Mutating a nanobody against a metallo-beta-lactamase domain protein

The target is a metallo-beta-lactamase domain-containing protein from Pseudomonadota. All structures and binding outcomes here are computed predictions, not measurements.

Target sequence: MNITHIRNATQIIHYAGKRFLIDPMLADKGAWPGFPGTARSELRNPLVELPFSRDKIVDVDAVIVTHTHDDHWDAAAIAAIPKTLPVFAQHEADAALLRSQGFQDLRLLSADSEFAGVRLQKTTSGQHGSDRTYAVPAMAERLGEACGVVFRHPQEKTLWLVGDTIWRDDIAADLLKLRPDVVVLNAGYAHVIGFGPIIMGKEDLLNVHFTLPEAKIMAIHLEAVNHCLVSREEMRQYALDNQIADVVSIPQDGETVVY

Starting nanobody: QVQLVESGGGLVQAGGSLRLSCAASGSTISNLDLGWYRQAPGKQREVVATSLLEDITGYADSVKGRFTISRDNDKNTVDLQMNNLKPEDTADYYCRAYKFTPGGGFKEYWGQGTQVTVSS

In silico complex, binder last:
Amino acid sequence: MNITHIRNATQIIHYAGKRFLIDPMLADKGAWPGFPGTARSELRNPLVELPFSRDKIVDVDAVIVTHTHDDHWDAAAIAAIPKTLPVFAQHEADAALLRSQGFQDLRLLSADSEFAGVRLQKTTSGQHGSDRTYAVPAMAERLGEACGVVFRHPQEKTLWLVGDTIWRDDIAADLLKLRPDVVVLNAGYAHVIGFGPIIMGKEDLLNVHFTLPEAKIMAIHLEAVNHCLVSREEMRQYALDNQIADVVSIPQDGETVVY
Amino acid sequence: QVQLVESGGGLVQAGGSLRLSCAASGSTISNLDLGWYRQAPGKQREVVATSLLEDITGYADSVKGRFTISRDNDKNTVDLQMNNLKPEDTADYYCRAYKFTPGGGFKEYWGQGTQVTVSS
């Protein structure tokens, strides 16, 4: 397989001869405002330009939308993605939203979903913020449910896109149960003011490595949206300081990593 | 179009108090996520306090315990009560509103700002 990192959580995954577009945030730099109530919300998103044209990015076999926050599914993606492409959604509510936006081939991620011989196993481990955050019903509603995806095929290494979550015991349990060869972490340390982090940060590279030392780690969701407080340089320095740089990849926008 | 007009800025001695007000027109504040931001001379603009729908509030660490954000739905205003003011609170203060739009985006609106100067 190879993974071409586009921007934020947006990636093109070439897996078993198929191309998957993940969590497309396709707007021009500065097109929409910073997330309300988050750190550095005075900045406009996306913070950086796309590395490729939208026409090139959307030339894929299927789309996977883990959830519909604007940094994973924006107005530019709705406009640019052909309505006839297969689109996988985390659950029926998101599928209904995407159908209302004109998409004609909506599929659900499940424990046994697949596309063209590629298994796409939904994971529900994790949480998009602390238990204290989710104890506030309005915050739990805004943040939504955790959604990850495991890619499996006999000709490929096993890949886990963990999705938007903080580090938790159930993530550690799923690492040991699933034993992925490659783990992609949304690790930009996004913060909601008054509630703290809502995704992983740099220290969680080490938490994953201690749990499953054989796994390769890719850190993404960096330097592209206002509320992500960890830079690629900080992430790289952390990996070096903790002697895990040889199992950690921190792709630049437009970079392809082969596994 | 949402329009925002700030008021209540001025000169105050350290340890004093000010109340900033942001009057909204073109929408009710009950449909908006709201915030107060500031920009000190030569510095980047920063978030000070937020008031999301359902009365979810957040404060920057530098103002926590001293500043209080509140809504007045009858006056269609969002206010910032600033207590125990310090010279480092000297800045232009801006009101911001966010409105969800169909198609998965926010529209943002800014006021023109109000100047706060805290003298020692």

Residues are numbered sequentially along each chain, not by an antibody scheme. The nanobody sits over a target loop running from Pro33 to Arg44. Its CDR3 residues Tyr98 and Phe106 cover target Pro33 and Pro36, while its Glu108 pairs with target Arg44. From CDR1 and CDR2, Asp33 and Glu54 form salt bridges with Arg142 on a target helix. Framework residues Tyr37 and Val47 hydrogen-bond to target Ser41 and Glu42, respectively. Each trial mutates the running best, initially this design.

Trial 1: what does Leu52→Val/Gly105→Ser do? In CDR2, Leu52 rests against target Pro36, Gly37 and Arg142; in CDR3, Gly105 grazes target Asp70.

Result: The model rates this design less likely to bind. Val52 only skims target Gly37, Met139 and Arg142, and binder Leu53 now meets the helix. Ser105 still grazes Asp70. Valine may be too short, though neither mutation is tested alone.

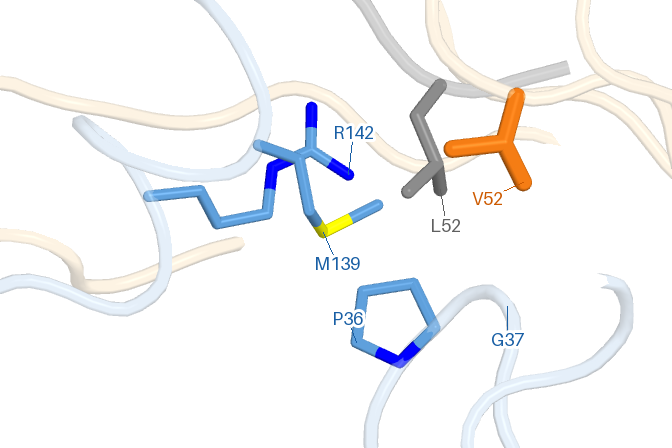
Leu52→Val, with the old side chain gray, the new one orange, and target Pro36, Gly37, Met139 and Arg142 blue. The close-ups each come from a single predicted structure, whose polar contacts are dashed; the text goes by what most predictions agree on, which may be fewer bonds.

Trial 2: how does Tyr59→Phe fare? This CDR2 tyrosine brushes target Ile193.

Result: Binding is about as likely as before, by the model, and the running best stands. Phenylalanine keeps the same faint contact, suggesting the hydroxyl contributes little.

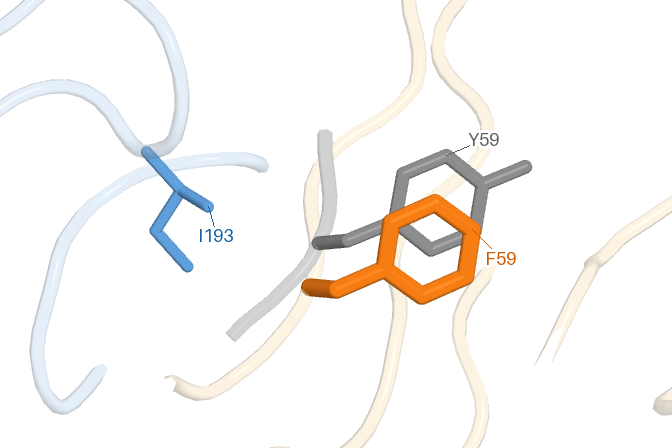
Tyr59→Phe beside target Ile193.

Trial 3: what follows from Gly103→Asp? This CDR3 glycine lies just within reach of target Ile78.

Result: The predicted chance of binding is essentially unchanged, so glycine stays. Asp103 finds no lasting partner, and its charge probably faces water.

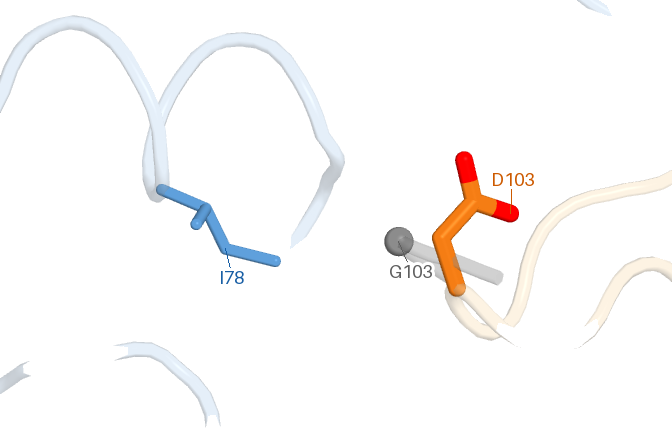
Gly103→Asp near target Ile78.

Trial 4: what happens with Leu52→Arg? The leucine sits between the target's Pro36–Gly37 segment and Arg142.

Result: By the model, the nanobody is far less likely to bind. No reliable pose emerges, so there are no new contacts to read. A long, positive side chain plausibly crowds the site and repels Arg142.

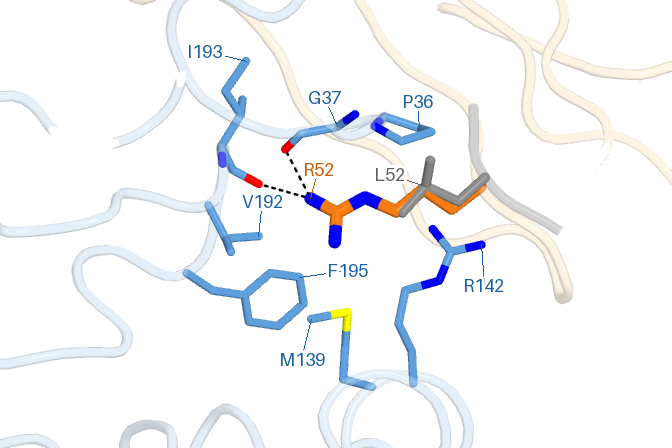
Leu52→Arg among target residues including Pro36, Gly37, Met139 and Arg142.

Trial 5: what about Asp33→Met? This CDR1 aspartate lies against target Pro36 and pairs with target Arg142.

Result: Binding becomes far less likely in the model, which cannot place the nanobody with confidence. Methionine is uncharged, making loss of the salt bridge a probable cause.

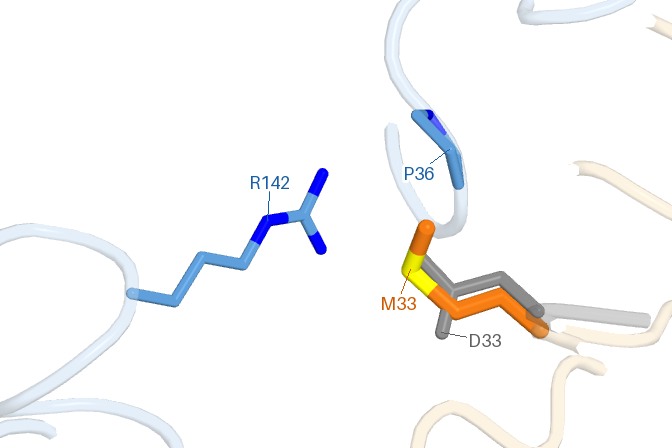
Asp33→Met with target Pro36 and Arg142.

Trial 6: what is the effect of Thr50→Val? In CDR2, Thr50 presses against target Gly37.

Result: This variant is predicted to be far less likely to bind, and its pose is uncertain. Valine has nearly threonine's shape, with a methyl replacing the hydroxyl. That hydroxyl may matter, although the contacts do not show how.

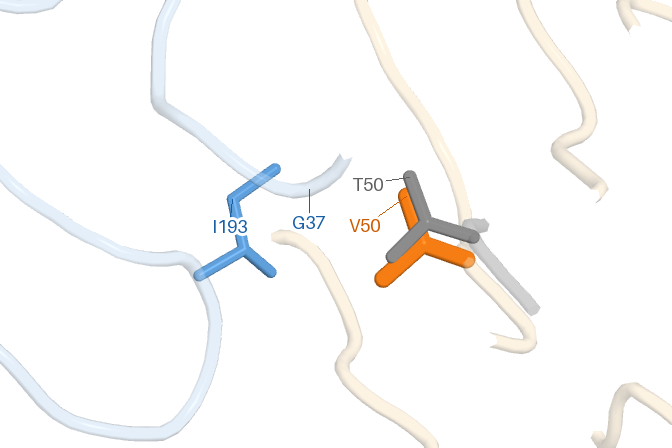
Thr50→Val with target Gly37 and Ile193.

Trial 7: where does Glu54→Gly lead? The CDR2 glutamate touches target Ala138 and forms a salt bridge with target Arg142.

Result: The model finds the mutant more likely to bind, and it becomes the running best. Gly54 merely brushes Ala138, so the contacts do not explain the gain. Perhaps glycine eases the CDR2 turn, while an exposed salt bridge is often worth little.

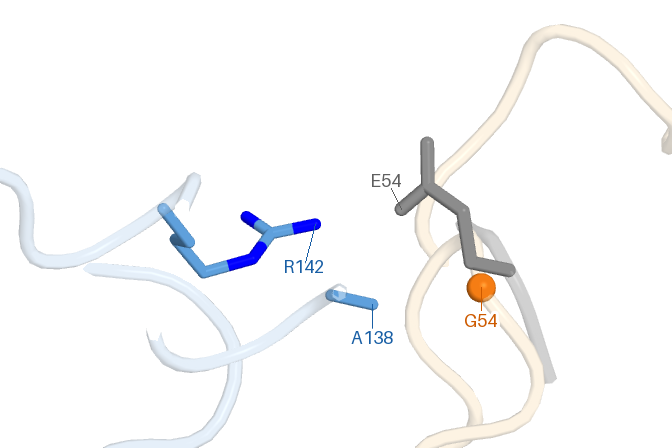
Glu54→Gly beside target Ala138 and Arg142.

Trial 8: what comes of Tyr98→Trp? In the running best, this CDR3 tyrosine leans on target Pro36.

Result: Binding is more likely, by the model, and Trp98 joins Gly54 in the running best. Tryptophan covers target Pro33 and Pro36 and hydrogen-bonds to the backbone of target Gly34. Its broad ring and NH donor appear well matched to a loop offering prolines and backbone carbonyls.

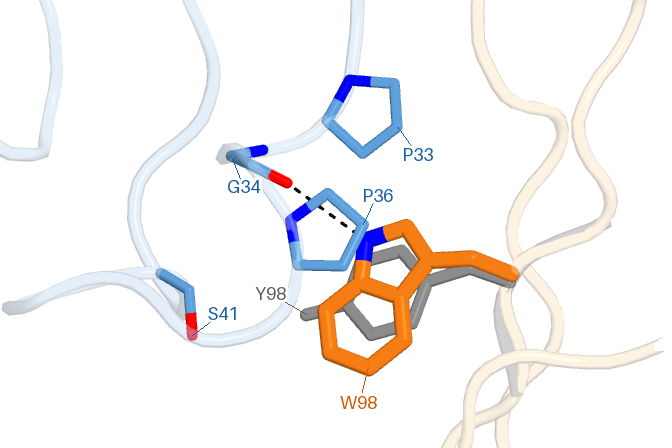
Tyr98→Trp with target Pro33, Gly34, Pro36 and Ser41.

Trial 9: how does Asp33→Gln/Ile56→Val compare? Binder Asp33 meets target Pro36 and Arg142, while Ile56 in CDR2 nestles against target Ala138, Met139 and Phe195.

Result: The pair makes binding less likely in the model and is dropped. Gln33 keeps Pro36 but loses the salt bridge, Val56 loses Ala138, and binder Leu52 no longer rests on Arg142. Lost charge, reduced bulk or both could be responsible.

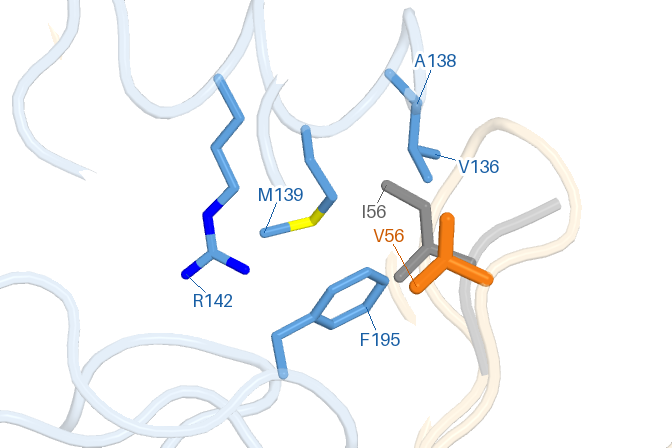
Ile56→Val among target Val136, Ala138, Met139, Arg142 and Phe195.

Trial 10: what does Gly103→Asp/Lys107→Val do in CDR3? Gly103 lightly touches target Ile78 and Gln101, and Lys107 has no consistent target partner.

Result: The design is more likely to bind, by the model, and both mutations enter the running best. Asp103 grazes target Ala75 and Ile78, and Val107 makes no stable contact. Elsewhere, binder Phe100 gains target Trp32 and Pro33, binder Phe106 leaves target Pro36, and binder Arg96 nears the like-charged target Arg44. CDR3 may have settled differently. Gly103→Asp alone is neutral in the starting design, so Val107 or the combination may account for the gain.

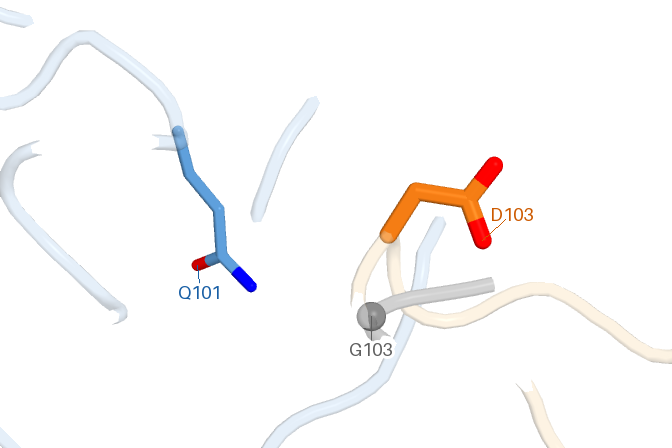
Gly103→Asp near target Gln101.

Trial 11: what happens with Asp33→Glu/Asp103→Ser? Binder Asp33 contacts target Pro36 and pairs with Arg142; binder Asp103 skims target Ala75 and Ile78.

Result: The model judges binding less likely, so both aspartates stay. Glu33 retains Pro36 and the salt bridge, while Ser103 has no regular contact. Binder Leu53 gains a backbone hydrogen bond to Arg142, but the trial 10 shifts at binder Arg96, Phe100 and Phe106 reverse. The longer acid may fit poorly, or Asp103 may help shape CDR3.

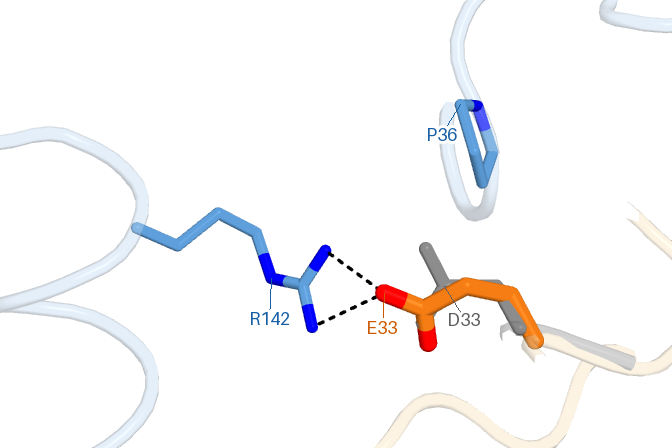
Asp33→Glu with target Pro36 and Arg142.

Trial 12: how does Trp98→His fare? The tryptophan spans target Pro33 and Pro36 and bonds to the Gly34 backbone.

Result: The mutant is far less likely to bind, according to the model. His98 reaches only Pro36, and binder Phe100 loses target Trp32 and Pro33. The smaller ring apparently cannot cover both prolines or reach the backbone.

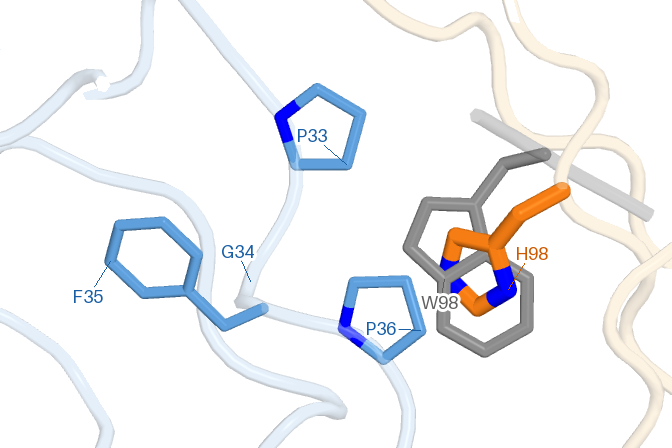
Trp98→His with target Pro33, Gly34, Phe35 and Pro36.

Trial 13: what follows from Pro102→Tyr/Gly104→Glu? In CDR3, the Pro102 backbone hydrogen-bonds to target Gln101, and Gly104 brushes target Asp70, Ala75 and Ile78.

Result: Binding is predicted to be less likely, and the pair is discarded. Neither new residue holds a target contact, and binder Phe100 again loses target Trp32 and Pro33. Proline and glycine may support a turn that one or both replacements disturb.

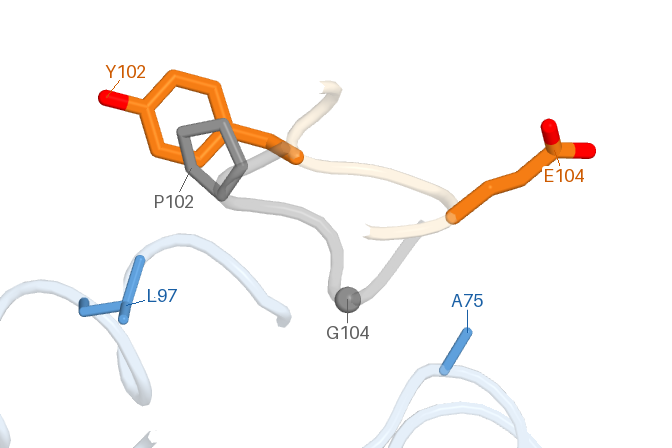
Pro102→Tyr/Gly104→Glu near target Ala75 and Leu97, with the old binder laid onto the new pose.

Trial 14: what about Phe106→Ala/Glu108→Asp? In CDR3, Phe106 lies against target Trp32 and Pro33; Glu108 touches Pro33 and pairs with target Arg44.

Result: The model finds it about equally likely to bind, leaving the running best in place. Ala106 keeps only Pro33, while Asp108 keeps both Pro33 and the salt bridge. The ring at 106 seems dispensable here.

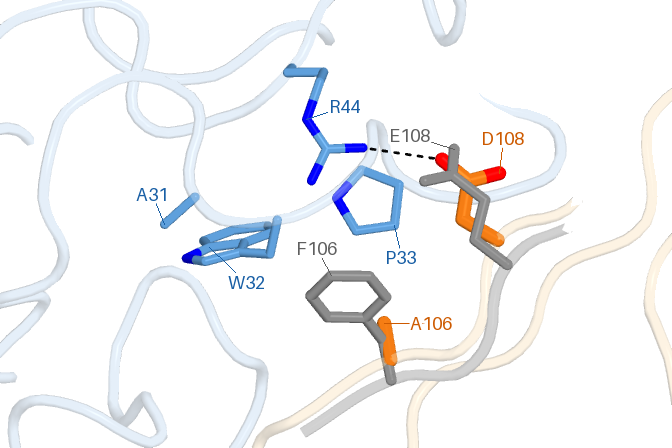
Phe106→Ala/Glu108→Asp with target Ala31, Trp32, Pro33 and Arg44.

Trial 15: what is the effect of Phe100→Pro/Glu108→Asp? In CDR3, Phe100 contacts target Trp32, Pro33, Phe35, Pro36 and Asp70, and Glu108 meets target Pro33 and Arg44.

Result: By the model, binding is about as likely as before, and neither mutation is kept. Asp108 preserves both contacts, but Pro100 has no lasting ones, and binder Phe106 moves from target Trp32 and Pro33 to Pro36. That move may compensate, or Phe100 may matter less than its contacts suggest.

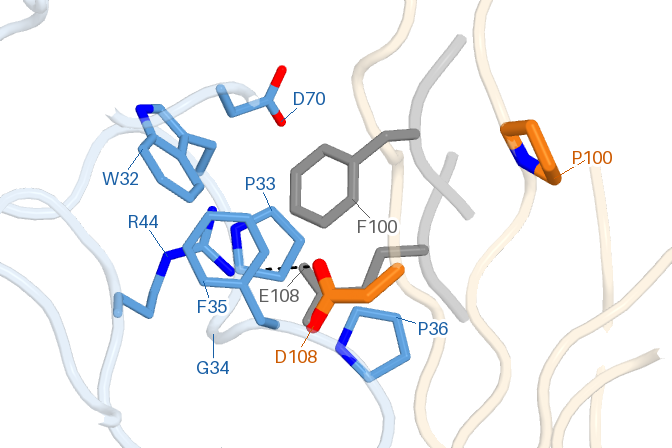
Phe100→Pro/Glu108→Asp with target residues including Trp32, Pro33, Pro36, Arg44 and Asp70.

The overall best carries Glu54→Gly/Tyr98→Trp/Gly103→Asp/Lys107→Val. By the model, it is far more likely to bind than the starting design, and its interface is predicted with confidence.

Final nanobody: QVQLVESGGGLVQAGGSLRLSCAASGSTISNLDLGWYRQAPGKQREVVATSLLGDITGYADSVKGRFTISRDNDKNTVDLQMNNLKPEDTADYYCRAWKFTPDGGFVEYWGQGTQVTVSS

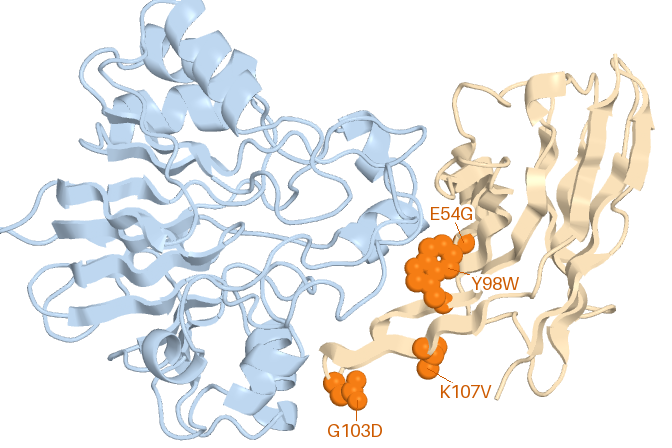
The final complex, with the target pale blue, the binder pale orange and side chains that differ from the start as orange spheres.

What does this target want from a binder? The predictions favor tryptophan at binder position 98, covering target Pro33 and Pro36 and bonding to the Gly34 backbone. Around target Pro36, Gly37 and Arg142, they favor a binder with a short acid at 33, threonine at 50 and leucine at 52. They also prefer glycine to glutamate at 54, and favor Asp103 together with Val107. Either acid at binder position 108 can pair with target Arg44. Binder Tyr37, Val47 and Arg96 hold the target's Ser41–Glu42 segment, but their importance is untested.

The binder changes to avoid most, by the model, are arginine at 52, methionine at 33, valine at 50 and histidine at 98. Shortening Leu52 or Ile56, lengthening Asp33, and replacing Pro102 and Gly104 also look unfavorable, though that evidence comes from paired mutations.